# Side-chain swaps in a minibinder against an HSP90-like ATPase domain

The target was a histidine kinase/HSP90-like ATPase domain-containing protein from Streptomycetaceae.

Target sequence: MTATTFGTGPAADLSAQFPVLPAPRPGLFLRQRLGGITAHLTADQETVHTVRSLALTVLVAHGVDLETAESAQLVLSELIGNAVRAGGEHVPLVVEVHRAEHDAVVTVHDPLADVGPRRTGTAPDSDEAESGRGLVLLDVLAPGWTVSPSAIGKRIRCRIPAAS

Starting binder sequence: MKRKIPTKEEVLSDPELRAEYKEFMRGFAEAAEAKGSNLPTTEEEVAALSPEDRAWYKDFFPGEVVFLDN

The predicted pose of the binder on its target:
Amino acid sequence: MTATTFGTGPAADLSAQFPVLPAPRPGLFLRQRLGGITAHLTADQETVHTVRSLALTVLVAHGVDLETAESAQLVLSELIGNAVRAGGEHVPLVVEVHRAEHDAVVTVHDPLADVGPRRTGTAPDSDEAESGRGLVLLDVLAPGWTVSPSAIGKRIRCRIPAAS
Amino acid sequence: MKRKIPTKEEVLSDPELRAEYKEFMRGFAEAAEAKGSNLPTTEEEVAALSPEDRAWYKDFFPGEVVFLDN
């Protein structure tokens, strides 16, 4: 039985299992998925802030410990920041955030199949060196993260292991 | 006004949510194409995807909302 705010006991009501949905807004559409949410967004300051906030809240509501949920939020911020840097404001994204066993899983889909995080930067300039710093974060918090093609462009999937 | 986060089934069955989703997905598809995405927009293109990518496509674009915007 998890702590009280977002889920309690063996028979919590539906409102206790999911956070209250923010008011509908342009550029953001949310729906449930098993163990979490899927967010379709056109990235801007407001939609990204909302998705980052929901990621933490949703994971905790599904029983992910706070440290793991905070790490997932940080990973999500890095992935979205990478996509915005490459695709600019209003880049369309699909974000999945959910629990898997005791772990958190964060997946970001973007339309930029040829651009994004790589193990060793794709160009020898300083901007790619900064992307390499983001890869170090992913290697630490979500070891074994992957990039693969998707119907939208590419998918970056990060599994954040439970505490340790 | 506060609402719970809907399921995919609720989005497809509630006329107001369905209309909101359809409008969002039309804009999303246009933005993705502008960024170079080869987003499938026909039944033939969706059928040509791998089984994994087709399952994802159906999950992200449930029903025929995107096809109706073509």

Every structure and outcome here was predicted by computation, and none was measured.

## I5W

The I5W variant ranked lower than the starting design, which remained the incumbent. In the binder's N-terminal loop, I5 had rested against target L21, L30, R31 and Q32, with a backbone hydrogen bond to Q32. With tryptophan, the binder could not be placed reliably. The indole may have been too bulky for this site.

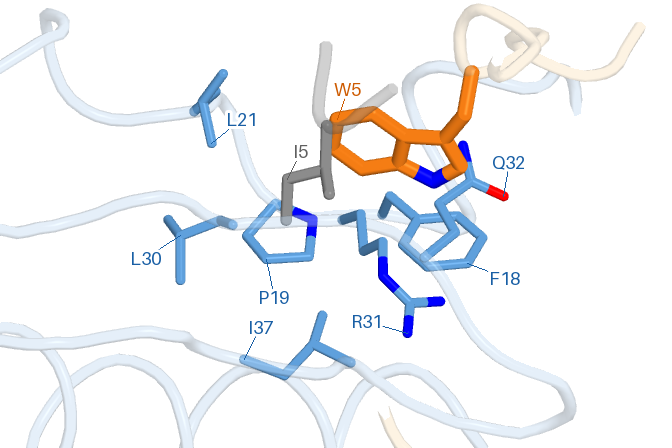
The I5W variant is laid onto the earlier pose, with the old side chain gray, the new one orange and target residues, including L21, L30, R31 and Q32, blue. The close-ups each come from a single predicted structure, whose polar contacts are dashed; a bond that most other predictions lack is treated as absent in the text.

## A32F/S37V

Together, A32F and S37V ranked far higher, giving a new incumbent. In binder helix 2, A32 had reached only target P111, whereas F32 spanned P92, P111 and I152. In the following loop, V37 gave up serine's hydrogen bond to the target I152 backbone and lay against P111 and I152. Binder F28 also gained contact with target H40 and L41. Fuller coverage of a nonpolar patch probably helped, although neither swap was tested alone.

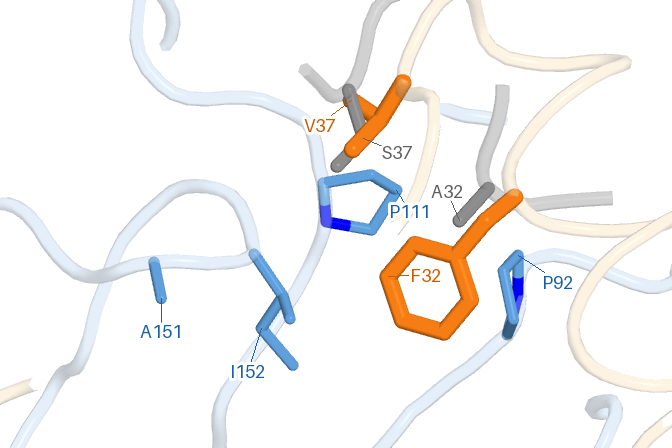
A32F and S37V are shown with target P92, P111, A151 and I152.

## M25R/A31S

The M25R/A31S variant ranked far lower than the incumbent. In binder helix 2, M25 had only grazed target H40, while A31 had sat against target P92. No dependable pose emerged for the variant. Both swaps put polar groups in place of nonpolar ones, but their effects could not be separated.

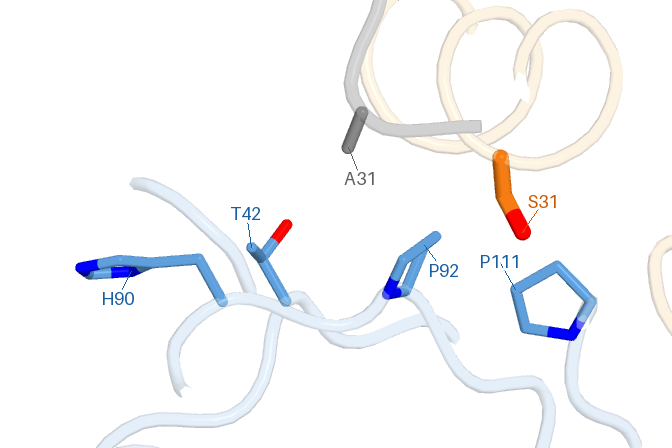
A31S is shown near target T42, H90, P92 and P111, with the variant laid onto the earlier pose.

## V11I

Swapping V11 for isoleucine left the rank about level, and the incumbent stayed. In binder helix 1, valine had touched target F29, and isoleucine reached R31 as well. Meanwhile, binder F28 lost contact with target L93. The extra carbon appeared to be tolerated without clear benefit.

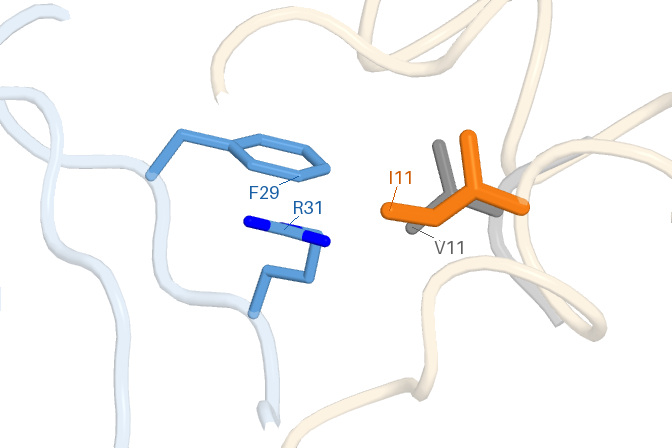
V11I is shown beside target F29 and R31.

## R3L

With R3L, the design ranked far lower. Binder R3 had lain against target L21, their backbones joined by a hydrogen bond. The variant adopted a different pose, in which L3 met target V147, S148, P149 and K154. Leucine could in principle have made the same backbone bond, so the nonpolar side chain may instead have favored a competing placement.

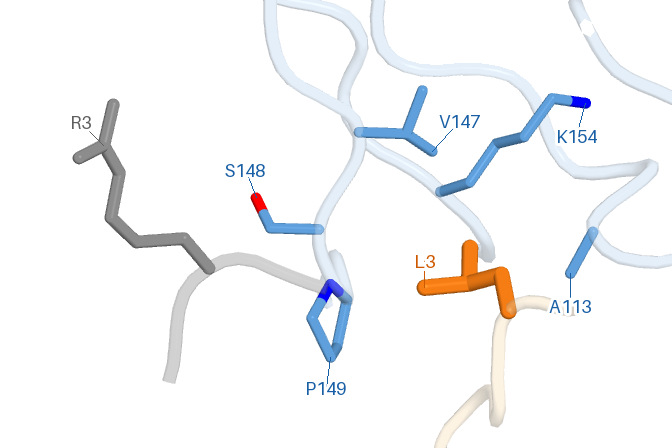
R3L is shown with target V147, S148, P149 and K154, with the old binder laid onto the new pose.

## V11I/F60L

The V11I/F60L pair ranked higher and was carried forward. Binder I11 again touched target F29 and R31. In binder helix 4, L60 kept phenylalanine's contacts with target V94 and E96, lost a backbone hydrogen bond to H40 and added contact with H109. Because V11I alone had made little difference, the gain probably came from F60L, alone or in concert with it. A smaller, branched side chain may have fitted the target's strands more closely.

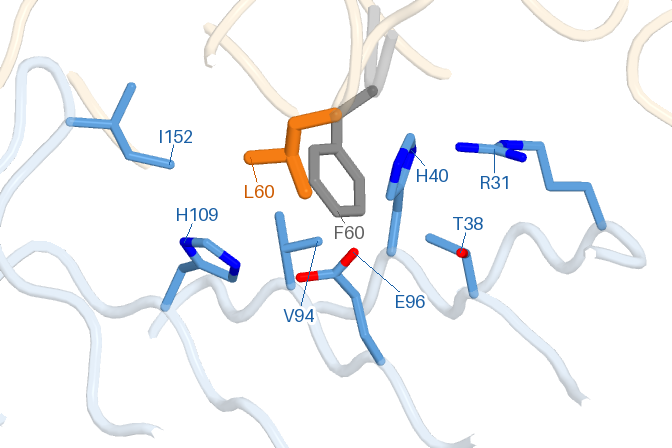
F60L is shown among target H40, V94, E96 and H109.

## P62M

The P62M variant ranked about the same as the incumbent and was not kept. Binder P62, in the C-terminal loop, had just brushed target R31. Methionine made fuller contact, and binder L60 gained a backbone hydrogen bond to the same arginine. These additions brought no evident net advantage.

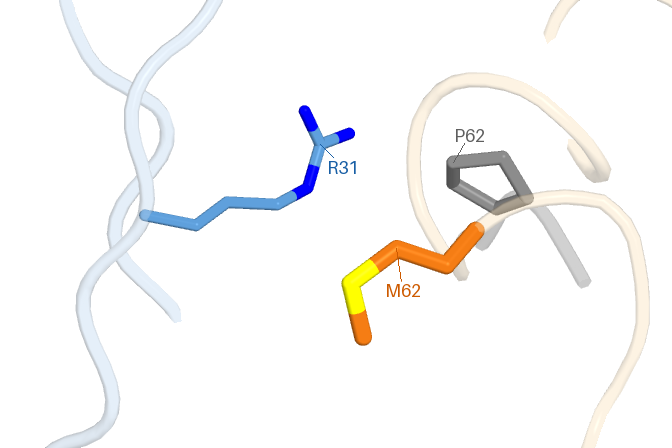
P62M is shown next to target R31.

## F28W

Replacing F28 with tryptophan gave a variant that ranked far lower. From binder helix 2, F28 had covered target H40, L41, T42, P92 and V94. W28 kept all but T42 and added a hydrogen bond to the L41 backbone. Elsewhere, binder K35 parted from target V91 and P92, and binder Y57 from target I152. The larger ring may have disturbed the seating of the helix, at a cost the new bond could not repay.

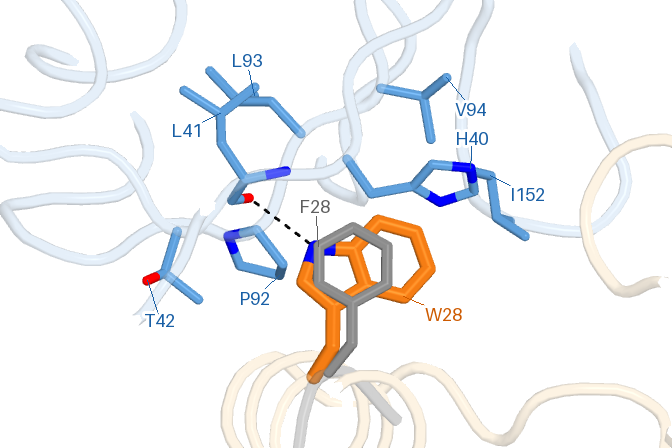
F28W is shown with target H40, L41, T42, P92 and V94.

## I5Q

The I5Q swap ranked lower. Binder Q5 retained the backbone hydrogen bond to target Q32 and added a bond to the P19 backbone, but lost isoleucine's packing against F18, L30 and Q32. Binder E20 also left target F29. An amide was probably a poor substitute for hydrocarbon on this partly nonpolar surface.

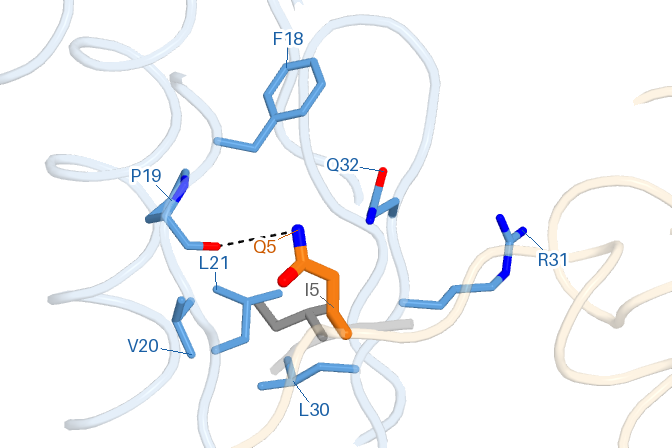
I5Q is shown with target F18, P19, L21, L30 and Q32.

## P6H/P62D

A lower rank followed the P6H/P62D swaps. Binder H6 preserved proline's main-chain hydrogen bond with target Q32, and binder D62 only skimmed target R31, Q32 and R33. These contacts did not explain the decline. Proline restricts backbone motion, so removing either one might have loosened a loop.

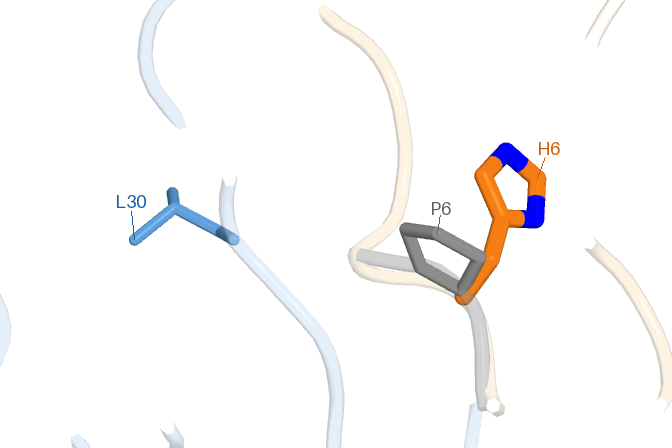
P6H is shown near target L30.

## F24Y

The design carrying F24Y ranked lower. Like phenylalanine, Y24 in binder helix 2 lay across target G27, L28, F29 and H40, and it added a hydrogen bond to the H40 backbone. Binder F28 lost target T42, however, and binder K35 lost target V91. Burying a hydroxyl requires stripping away its water, and the new bond may not have covered that cost.

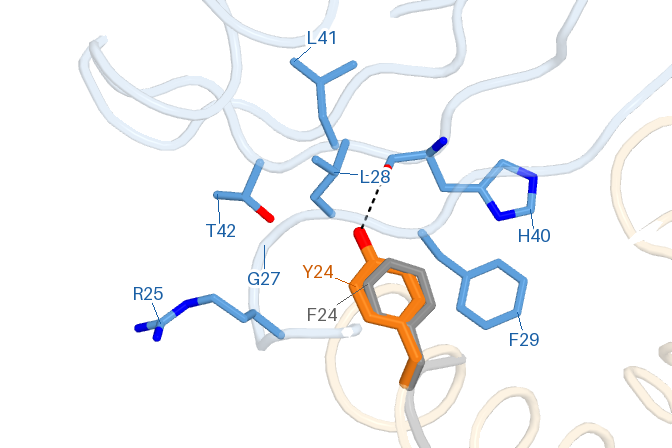
F24Y is shown with target G27, L28, F29 and H40, with the old binder laid onto the new pose.

## I5H/M25I

Combining I5H with M25I produced a lower-ranking variant. Binder H5 touched target L30, R31 and I37, but lost F18, L21 and Q32, including the backbone hydrogen bond. Binder I25, like methionine, scarcely reached target H40. The larger contact change pointed toward position 5, although the pairing left this uncertain, and β-branched isoleucine is also less favorable than methionine in a helix.

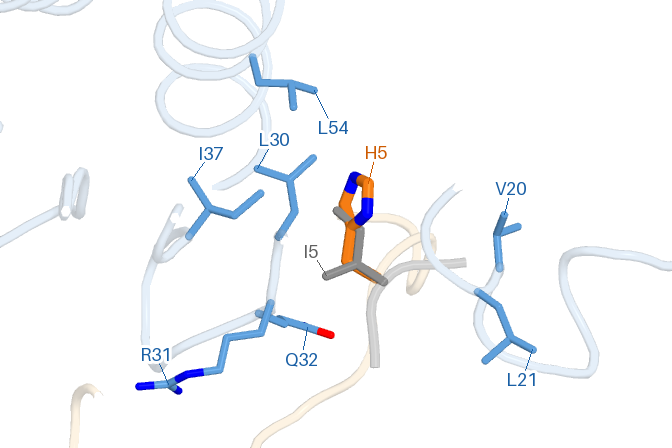
I5H is shown with target L21, L30, R31, Q32 and I37.

## W56F

The W56F variant ranked higher and became the incumbent. In binder helix 4, F56 kept tryptophan's contacts with target H109, S150 and I152 and added A151. Binder Y57 also reached target A151, and binder L60 gained a backbone hydrogen bond to target R31, although binder F28 and K35 shed some contacts. The smaller ring plausibly let helix 4 settle more snugly against the target.

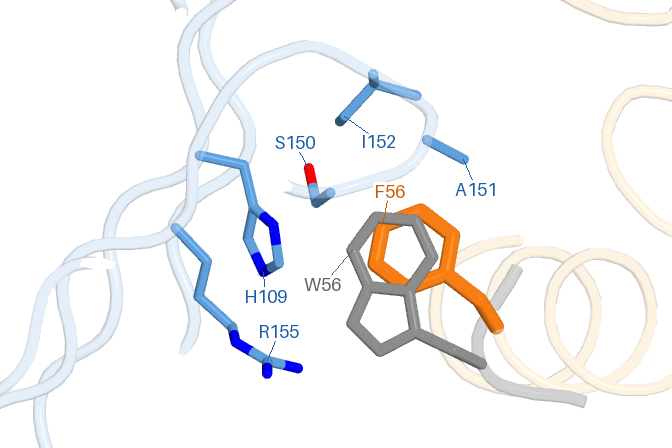
W56F is shown with target H109, S150, A151 and I152.

## F56S

Exchanging F56 for serine lowered the rank. Binder S56 made only glancing contact with target H109 and no longer reached S150, A151 or I152. Binder V37 and Y57 also lost target I152, although binder F61 gained it. Serine was probably too small and polar to cover the surface beneath the ring.

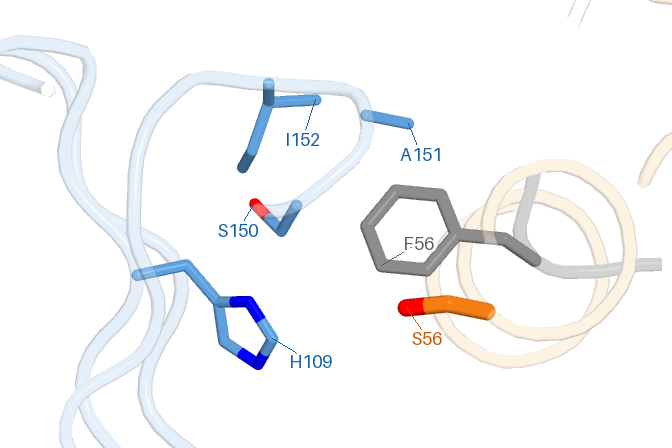
F56S is shown beside target H109, S150, A151 and I152.

## Y21T/F32I

The Y21T/F32I variant ranked far lower. Binder T21 still touched target F29, and binder I32 still met target P92, P111 and I152, so the direct partners did not explain the fall. Farther away, binder Y57 lost target I152, and binder L60 lost target E96 and its backbone bond to R31. Putting smaller, β-branched residues into helix 2 may have shifted the helices, but neither swap could be singled out.

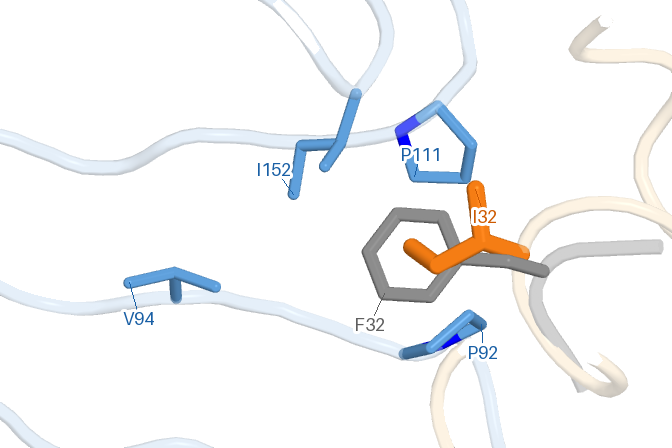
F32I is shown with target P92, V94, P111 and I152.

## F28R/F56M

With F28R and F56M together, the design ranked lower. Binder R28 formed hydrogen bonds to the backbones of target L41 and L93 but lost the ring's packing against L93 and V94. Binder M56 kept target H109, S150 and I152 while losing A151. Either swap could have weakened the nonpolar fit.

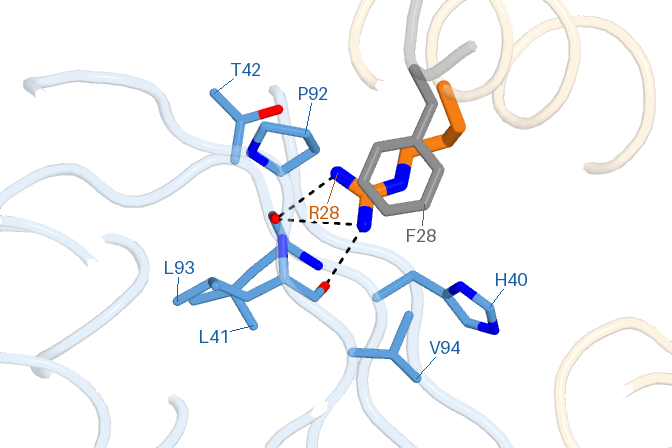
F28R is shown with target H40, L41, P92, L93 and V94.

## I5S/F56S

The I5S/F56S pair ranked far lower. Binder S5 kept the backbone hydrogen bond to target Q32 and touched L21 and L30, but no longer lay against R31 or Q32. Binder S56 had no persistent partner on the target. The fall exceeded that of F56S alone, suggesting that isoleucine's side chain mattered here even with the backbone bond intact.

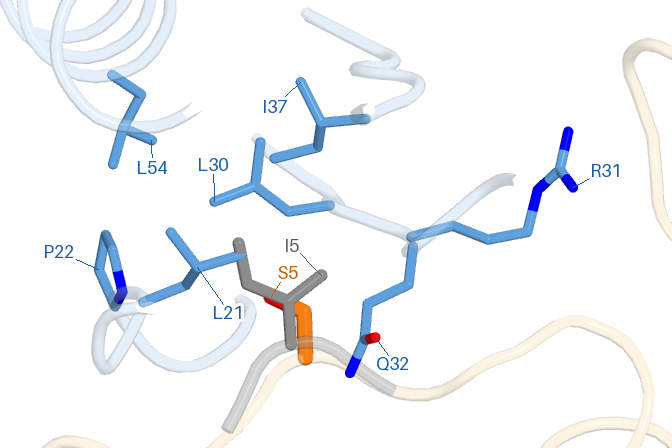
I5S is shown with target L21, L30, R31 and Q32.

## V11I/A32F/S37V/W56F/F60L

The best design overall carried V11I/A32F/S37V/W56F/F60L. It ranked far higher than the start, and its interface was predicted with confidence.

Final binder sequence: MKRKIPTKEEILSDPELRAEYKEFMRGFAEAFEAKGVNLPTTEEEVAALSPEDRAFYKDLFPGEVVFLDN

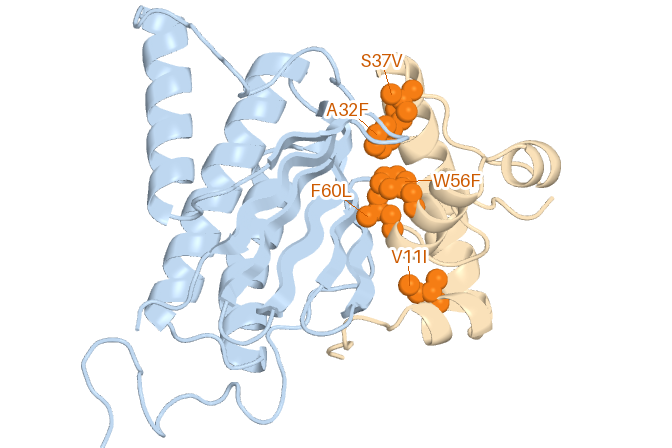
The whole final complex is shown with the target pale blue, the binder pale orange and the side chains that differ from the start as orange spheres.

## What the predictions favored

The predictions favored nonpolar side chains of well-matched size. On binder helix 2, F24 covered target G27 to F29 and H40, while F28 covered target H40, L41 and P92 to V94. Binder F32 and V37, favored as a pair, occupied the target patch formed by P92, P111 and I152. On binder helix 4, phenylalanine was preferred at position 56, against target H109 and the S150 to I152 loop, and leucine was probably preferable at position 60, against target V94, E96 and H109.

In the binder's N-terminal loop, isoleucine remained the preferred residue at position 5, beside target L30 to Q32, and arginine was preferred to leucine at position 3. Binder position 11 accepted valine or isoleucine, and position 62 accepted proline or methionine.

Swaps to avoid in the binder included tryptophan at positions 5 and 28, polar residues at 5 and 56, and tyrosine at 24. M25R/A31S, P6H/P62D, Y21T/F32I and F28R/F56M were disfavored as pairs. Every variant that replaced a nonpolar interface residue with one making a new hydrogen bond to the target backbone ranked lower, so predicted binding appeared to depend more on close nonpolar fit than on such added bonds.